Scientist: What is the target?

Colleague: A NinB family protein, possibly just one domain of it. The site is a helical surface flanked by loops rich in basic residues.

Scientist: The target sequence is MNRDTFPTRRILLRTEMQRHAAHAMINSMPLDDSKPLEIIGREEAKARKLDQNALMWVGPLADIAQQAYHQGRTYSAEIWHELFKVMYLPEDDDPEINLLVKEGYRKWDYLPNGDRICVGSTTKLTVTGFSRYLEQVQAHGASMGVIFHANPRERMAR

Our starting minibinder, 64 residues long, is NDDEPFTEAEIAYYAKGFEFLLRLAADGYPDVEHALEAMMDFFDDNDLDYEITGNRIRLRQRER

Predicted complex (target, then binder):
Amino acid sequence: MNRDTFPTRRILLRTEMQRHAAHAMINSMPLDDSKPLEIIGREEAKARKLDQNALMWVGPLADIAQQAYHQGRTYSAEIWHELFKVMYLPEDDDPEINLLVKEGYRKWDYLPNGDRICVGSTTKLTVTGFSRYLEQVQAHGASMGVIFHANPRERMAR
Amino acid sequence: NDDEPFTEAEIAYYAKGFEFLLRLAADGYPDVEHALEAMMDFFDDNDLDYEITGNRIRLRQRER
């Protein structure tokens, strides 16, 4: 495990100069049988917005973890995430459940003593389900005085 | 506007967020792996070069 991670590089092949740059890139790429690099030829990909779930982590959850106090202390983002899943994930018997969740979604499982444990994942929410979930998380943070920073790229994309 | 290069402030925002997730993953919290993968796809789809070393990321706009 000795080489550093090689960063993703993209070269658009519009001109001979870019073709020469692509050859130079390939010639400089290390060969490692145990951790090989990959070359992909494809059409130019379009720019995309950041996934809702990733944005939740880097924006609202990070803000809550940094700013919110409960009983004199802060908690990590993963502790808040576990709490918010219990509080705000759609219930399995929600009459609108099919609008809110993807295939394979389940919020609860049960311990041998009959108590339930949250096994739900925000990655299984639809766009609509995630928007509803995130609104509740943000309202919770605001009630604790959290000031949410804007995602500058998201606003510009609109 | 989707075609505009990322500003240094935008680069810093995403780099800080990614490093935050790297720390959570290093601490053994598995629920962030999907978010890390989604951010790397986002970087790739938006022509952002990145190098990850430990819990740090160097993120920069790729030349076009």
């Amino acid at each position: 495990m000795n080489r550093d991670t090689f960063p993703t590089r993209r070269i658009l092949l519009r001109t001979e100069m870019q073709r020469h740059a692509a050859h130079a890139m390939i010639n400089s790429m290390p060969l490692d049988d145990s951790k090989p690099l990959e070359i992909i030829g494809r059409e130019e990909a379009k720019a995309r917005k950041l996934d809702q779930n990733a944005l939740m982590w880097v924006g609202p959850l990070a803000d809550i973890a940094q700013q919110a106090y409960h009983q004199g202390r802060t908690y990590s983002a993963e502790i808040w995430h576990e709490l918010f899943k219990v509080m705000y994930l759609p219930e399995d018997d929600d009459p609108e459940i099919n609008l809110l969740v993807k295939e394979g979604y389940r919020k609860w499982d049960y311990l041998p003593n009959g108590d339930r444990i949250c096994v739900g994942s925000t990655t299984k929410l639809t766009v609509t389900g995630f928007s509803r979930y995130l609104e509740q998380v943000q309202a919770h943070g605001a009630s604790m005085g959290v000031i949410f920073h804007a995602n500058p790229r998201e606003r510009m994309a609109r | 506007n989707d075609d505009e290069p990322f500003t240094e402030a935008e680069i810093a925002y995403y780099a800080k967020g990614f490093e935050f997730l790297l720390r959570l993953a290093a601490d053994g919290y598995p629920d962030v792996e999907h978010a890390l993968e989604a951010m790397m796809d986002f970087f790739d789809d938006n022509d952002l070069d990145y190098e990850i070393t430990g819990n740090r990321i160097r993120l920069r706009q790729r030349e076009r």

How do we know what each replacement does?

Colleague: Every structure and outcome here is a computed prediction, with no experimental check. Each round is compared with the parent, the best design so far.

Scientist: The first round is E4D, F6L and D45G. The binder's Glu4 backbone and Phe6 contact target Arg153, while its Asp45 rests on target Arg48.

Colleague: The prediction is about level, so the parent stays. Asp4 and Leu6 preserve the Arg153 contacts, and Gly45 hydrogen-bonds to Arg48 through its backbone.

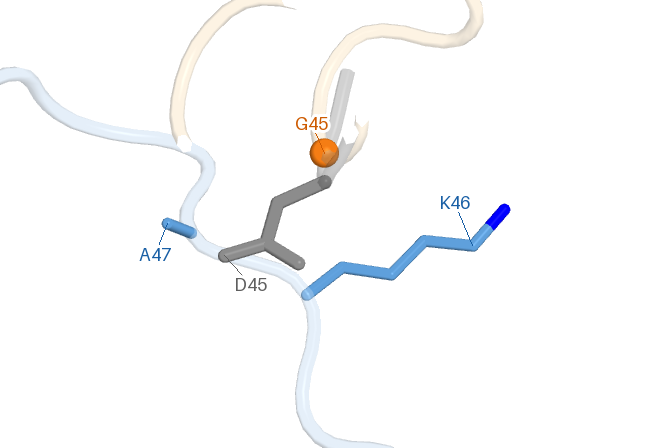
D45G near target Lys46 and Ala47, with the old side chain gray, the new residue orange and target residues blue. Here and below, any dashes link polar atoms that lie close in one sampled model; the text goes by what most predictions agree on, which may be fewer bonds.

Scientist: What about G17K, Y29N and D31E? Gly17 grazes target Val58, Tyr29 contacts target Trp57, Glu78, His81 and Glu82, and Asp31 pairs with target Lys85 but sits near Glu82.

Colleague: This comes out ahead in the prediction and becomes the parent. The pose shifts. Lys17 packs against Val58 and hydrogen-bonds to its backbone, Asn29 bonds to Glu78, and Glu31 reaches His81 while keeping Lys85. These polar contacts may outweigh some lost packing, though no single replacement can be credited.

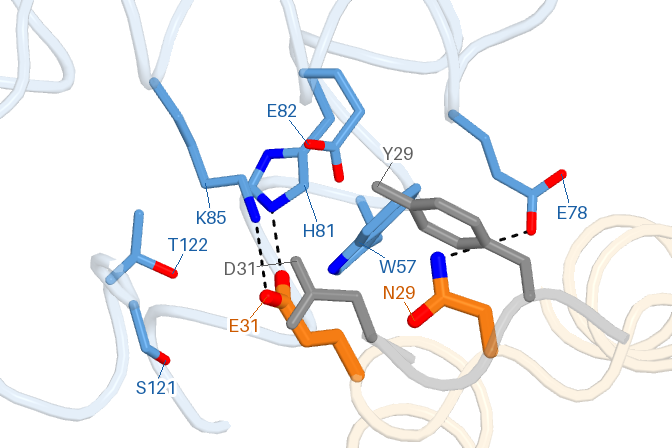
D31E and Y29N among target Trp57, Glu78, His81, Glu82 and Lys85.

Scientist: Next are F20W and H34D. In the first helix, Phe20 lies against target Ala62; in the second, His34 brushes target Thr123.

Colleague: The pair is computed to be favorable and is carried forward. Trp20 spans target Trp57, Ala62 and Ala77, while Asp34 has no stable partner. The larger ring plausibly covers this hydrophobic patch better, though the replacements aren't separated.

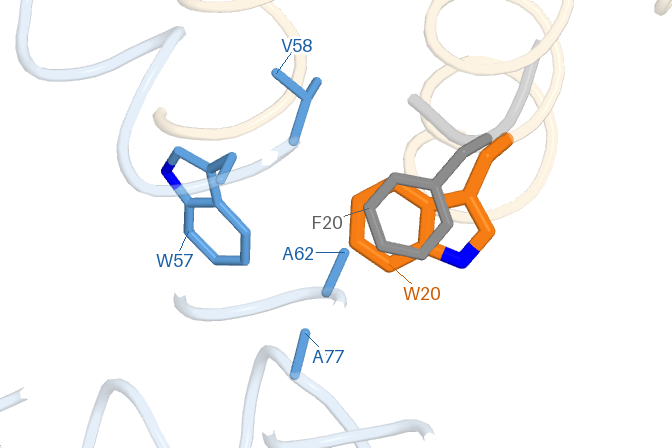
F20W beside target Trp57, Val58, Ala62 and Ala77.

Scientist: And F6L with W20E, changing the ring on target Arg153 and the one on that patch?

Colleague: That comes out far behind in the prediction. Leu6 still meets Arg153, but Glu20 only skims target Gln66. A carboxylate is probably a poor substitute for a ring on a nonpolar surface.

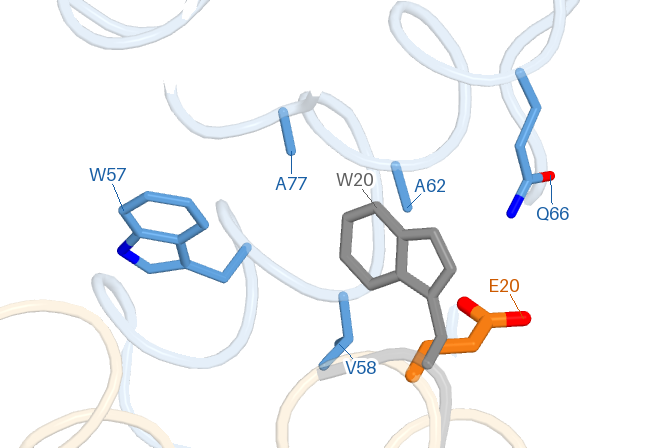
W20E with target Trp57, Val58, Ala62, Gln66 and Ala77.

Scientist: How about E10N and N29I? Glu10 lies against target Pro152 and forms a salt bridge with Arg153, and Asn29 hydrogen-bonds to target Glu78.

Colleague: They are computed to be strongly unfavorable, with no reliable placement of the binder. Asparagine lacks the charge for that bridge, and isoleucine's side chain cannot hydrogen-bond. Either loss could matter.

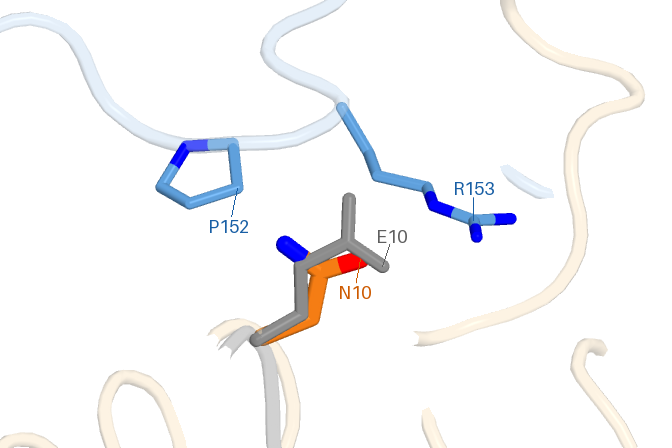
E10N overlaid on the parent's pose, near target Pro152 and Arg153.

Scientist: Then come F6D, W20L and N29Y, at the residues touching target Arg153, the hydrophobic patch and Glu78, respectively.

Colleague: The trio falls far behind in the prediction, and its pose is uncertain. Losing both rings may cost too much packing. Tyr29 was accommodated in the starting design, but its role here is unclear.

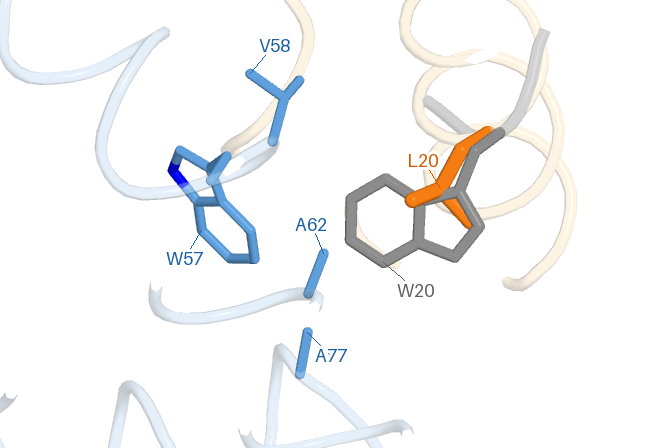
W20L overlaid on the parent's pose, with target Trp57, Val58, Ala62 and Ala77.

Scientist: What of F6L and D45G together? Phe6 rests on target Arg153. Asp45 now pairs with target Arg10, bonds to Arg48 through its backbone and sits near Glu44.

Colleague: This comes out ahead in the prediction, giving a new parent. Leu6 keeps its contact, Gly45 lightly touches target Lys46 through Arg48, and binder Tyr14 gains packing against target Leu50. Relieving repulsion from Glu44 might help, but a salt bridge goes too. Both replacements were in the level first round, so context seems to matter.

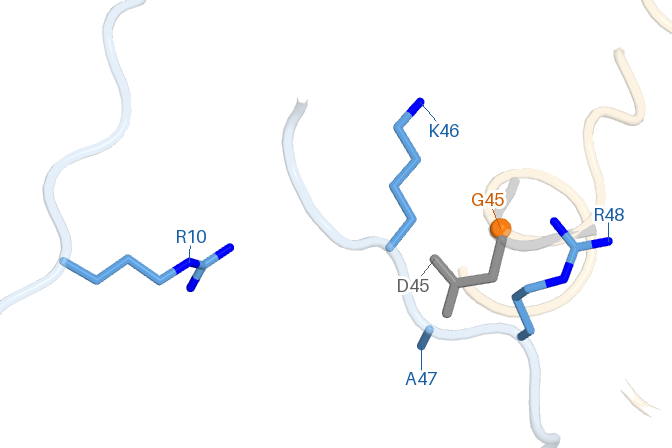
D45G near target Arg10, Lys46, Ala47 and Arg48.

Scientist: Now E4D and D41I. Glu4's backbone bonds to target Arg153, and Asp41 grazes target Ala47.

Colleague: The computed result is essentially unchanged, and the parent stays. So do those contacts, which presumably depend little on these side chains.

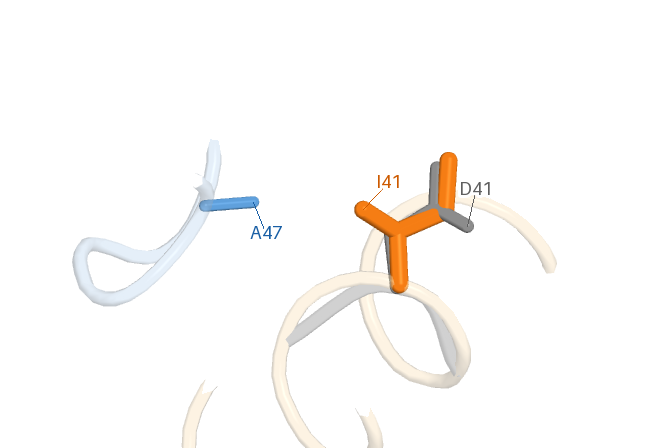
D41I beside target Ala47.

Scientist: What about Y13E and E31D? Tyr13 packs against target Asn151 and Pro152, hydrogen-bonding to the former. Glu31 engages target His81 and Lys85.

Colleague: These are computed to be unfavorable. Asp31 keeps those partners, whereas Glu13 retains only Pro152, so the missing tyrosine is the likelier cause.

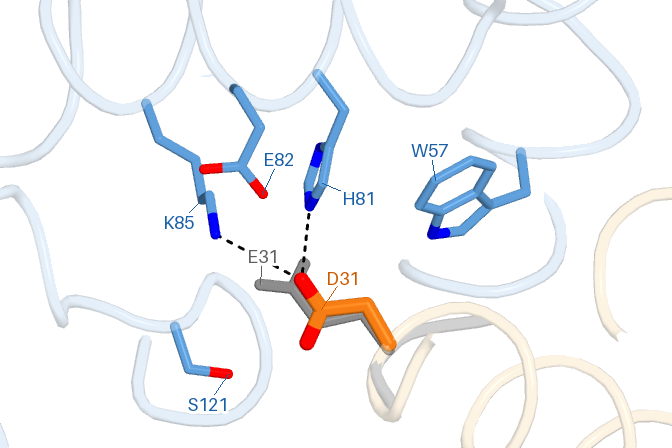
E31D with target Trp57, His81, Glu82 and Lys85.

Scientist: And A35Y with M39L, in the second helix? Ala35 sits against target Ala54 and Trp57, and Met39 against target Leu50.

Colleague: They land far behind in the prediction, without a dependable pose. Tyrosine may be too bulky where alanine fits closely, although Leu39 could contribute.

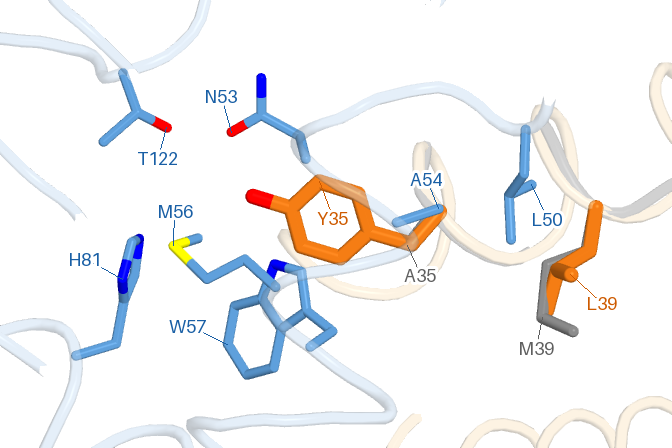
A35Y and M39L overlaid on the parent's pose, near target Leu50, Ala54 and Trp57.

Scientist: Next, D27N and M39F. Asp27 is close to the like-charged target Glu78, and Met39 touches Leu50.

Colleague: The prediction is roughly even, so neither is kept. Asn27 hydrogen-bonds to Glu78, and Phe39 reaches target Ala54 and Val58 as well as Leu50. The contacts don't explain why nothing is gained.

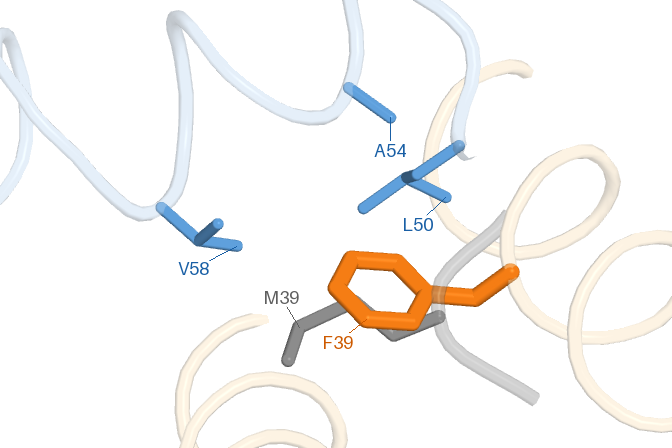
M39F with target Leu50, Ala54 and Val58.

Scientist: How do K17Q and W20Q fare? Lys17 holds target Val58, and Trp20 covers target Ala62 and Ala77.

Colleague: They are computed to be heavily unfavorable. Gln17 preserves the Val58 contacts, but Gln20 hardly reaches Ala62 or Gln66. That again suggests a need for the ring, though Lys17's charge is lost too.

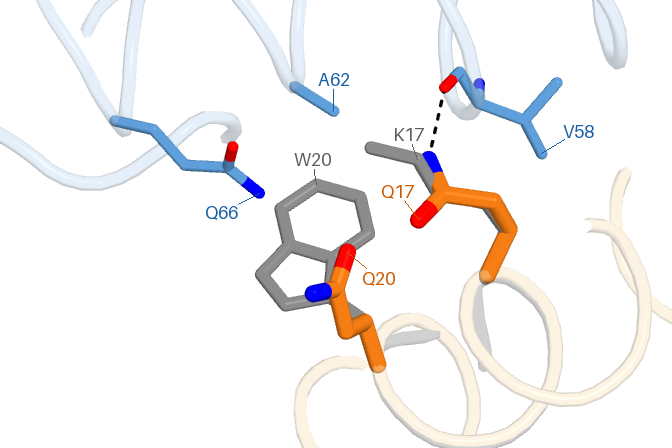
W20Q and K17Q near target Val58, Ala62 and Gln66.

Scientist: What about N1S and A38G? Asn1's backbone bonds to target Arg153, and Ala38 rests against target Asp51.

Colleague: The variant comes out far behind in the prediction. Both contacts fade, and binder Asn29 loses target Glu78. Glycine removes a packing methyl group and may loosen the helix, but Ser1 could share the blame.

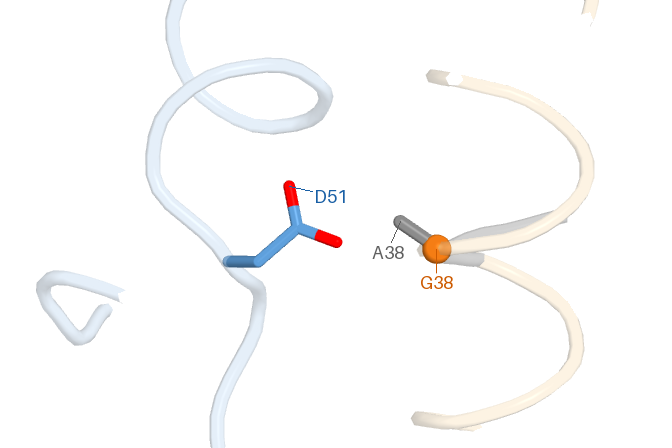
A38G beside target Asp51.

Scientist: Then N1S, M39F and R60V? Asn1 contacts target Arg153, Met39 contacts Leu50, and Arg60, on a strand, has no steady partner.

Colleague: The prediction hardly moves, and the parent stays. Ser1 and Val60 make no lasting target contact, while Phe39 again adds Ala54 and Val58. Since Ser1 is tolerated here, Gly38 looks more responsible for the previous drop.

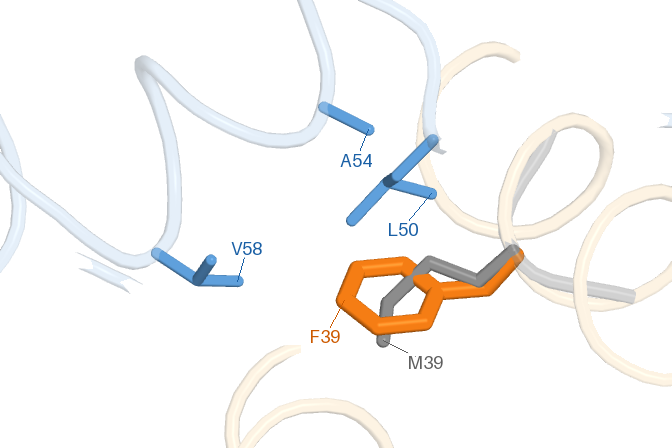
M39F against target Leu50, Ala54 and Val58.

Scientist: And K17P with N29D, where Lys17 bonds to target Val58 and Asn29 to target Glu78?

Colleague: This is computed to be very unfavorable, and no trustworthy pose emerges. Proline could disrupt the first helix, and aspartate would put a negative charge beside Glu78.

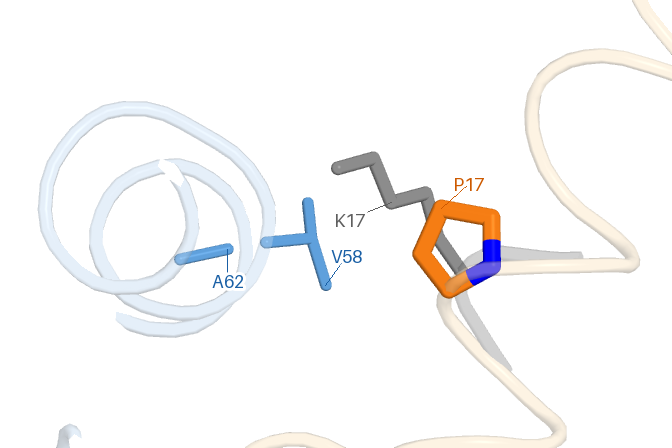
K17P overlaid on the parent's pose, near target Val58 and Ala62.

Scientist: What about E4I and E10R? Glu4 meets target Arg153 through its backbone, and Glu10 through a salt bridge.

Colleague: They come out far behind in the prediction. The pose shifts, Ile4 loses its contact, and the binder's Arg10 touches only target Pro152. Binder Pro5 and Leu6 also leave Arg153. Repulsion between the arginines is a likely cause, though Ile4 may contribute.

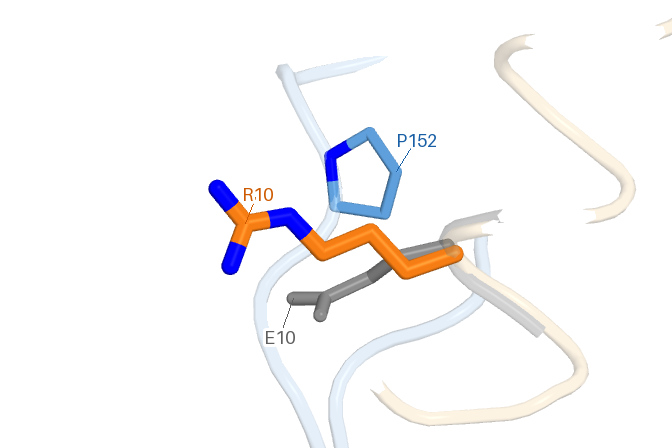
E10R beside target Pro152.

Scientist: Which design is best overall?

Colleague: The one carrying F6L, G17K, F20W, Y29N, D31E, H34D and D45G. It comes out far ahead of the start in the prediction, with a confidently modelled interface.

Its sequence is NDDEPLTEAEIAYYAKKFEWLLRLAADGNPEVEDALEAMMDFFDGNDLDYEITGNRIRLRQRER

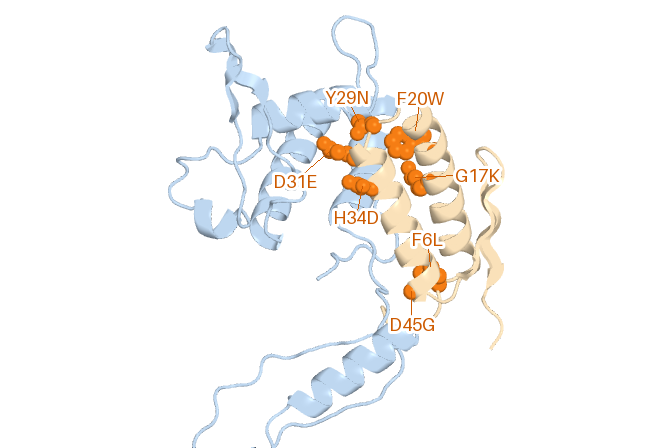
The final complex, with the target pale blue, the binder pale orange and side chains differing from the start as orange spheres.

Scientist: So what does this target want from a binder?

Colleague: Judging from replacements made in combination, the predictions favor a large aromatic at binder position 20, over target Ala62 and Ala77. They favor Glu10 and Tyr13 against the target's Asn151 to Arg153 loop, Lys17 at Val58, a neutral hydrogen-bond donor at 29 facing Glu78, and an acid at 31 for His81 and Lys85. Alanine suits the close approaches at 35 and 38, while 39 accepts methionine or phenylalanine against target Leu50.

They disfavor smaller or polar residues at 20, loss or reversal of the charge at 10, glutamate at 13, isoleucine or aspartate at 29, bulk at 35, and helix-disrupting proline at 17 or glycine at 38.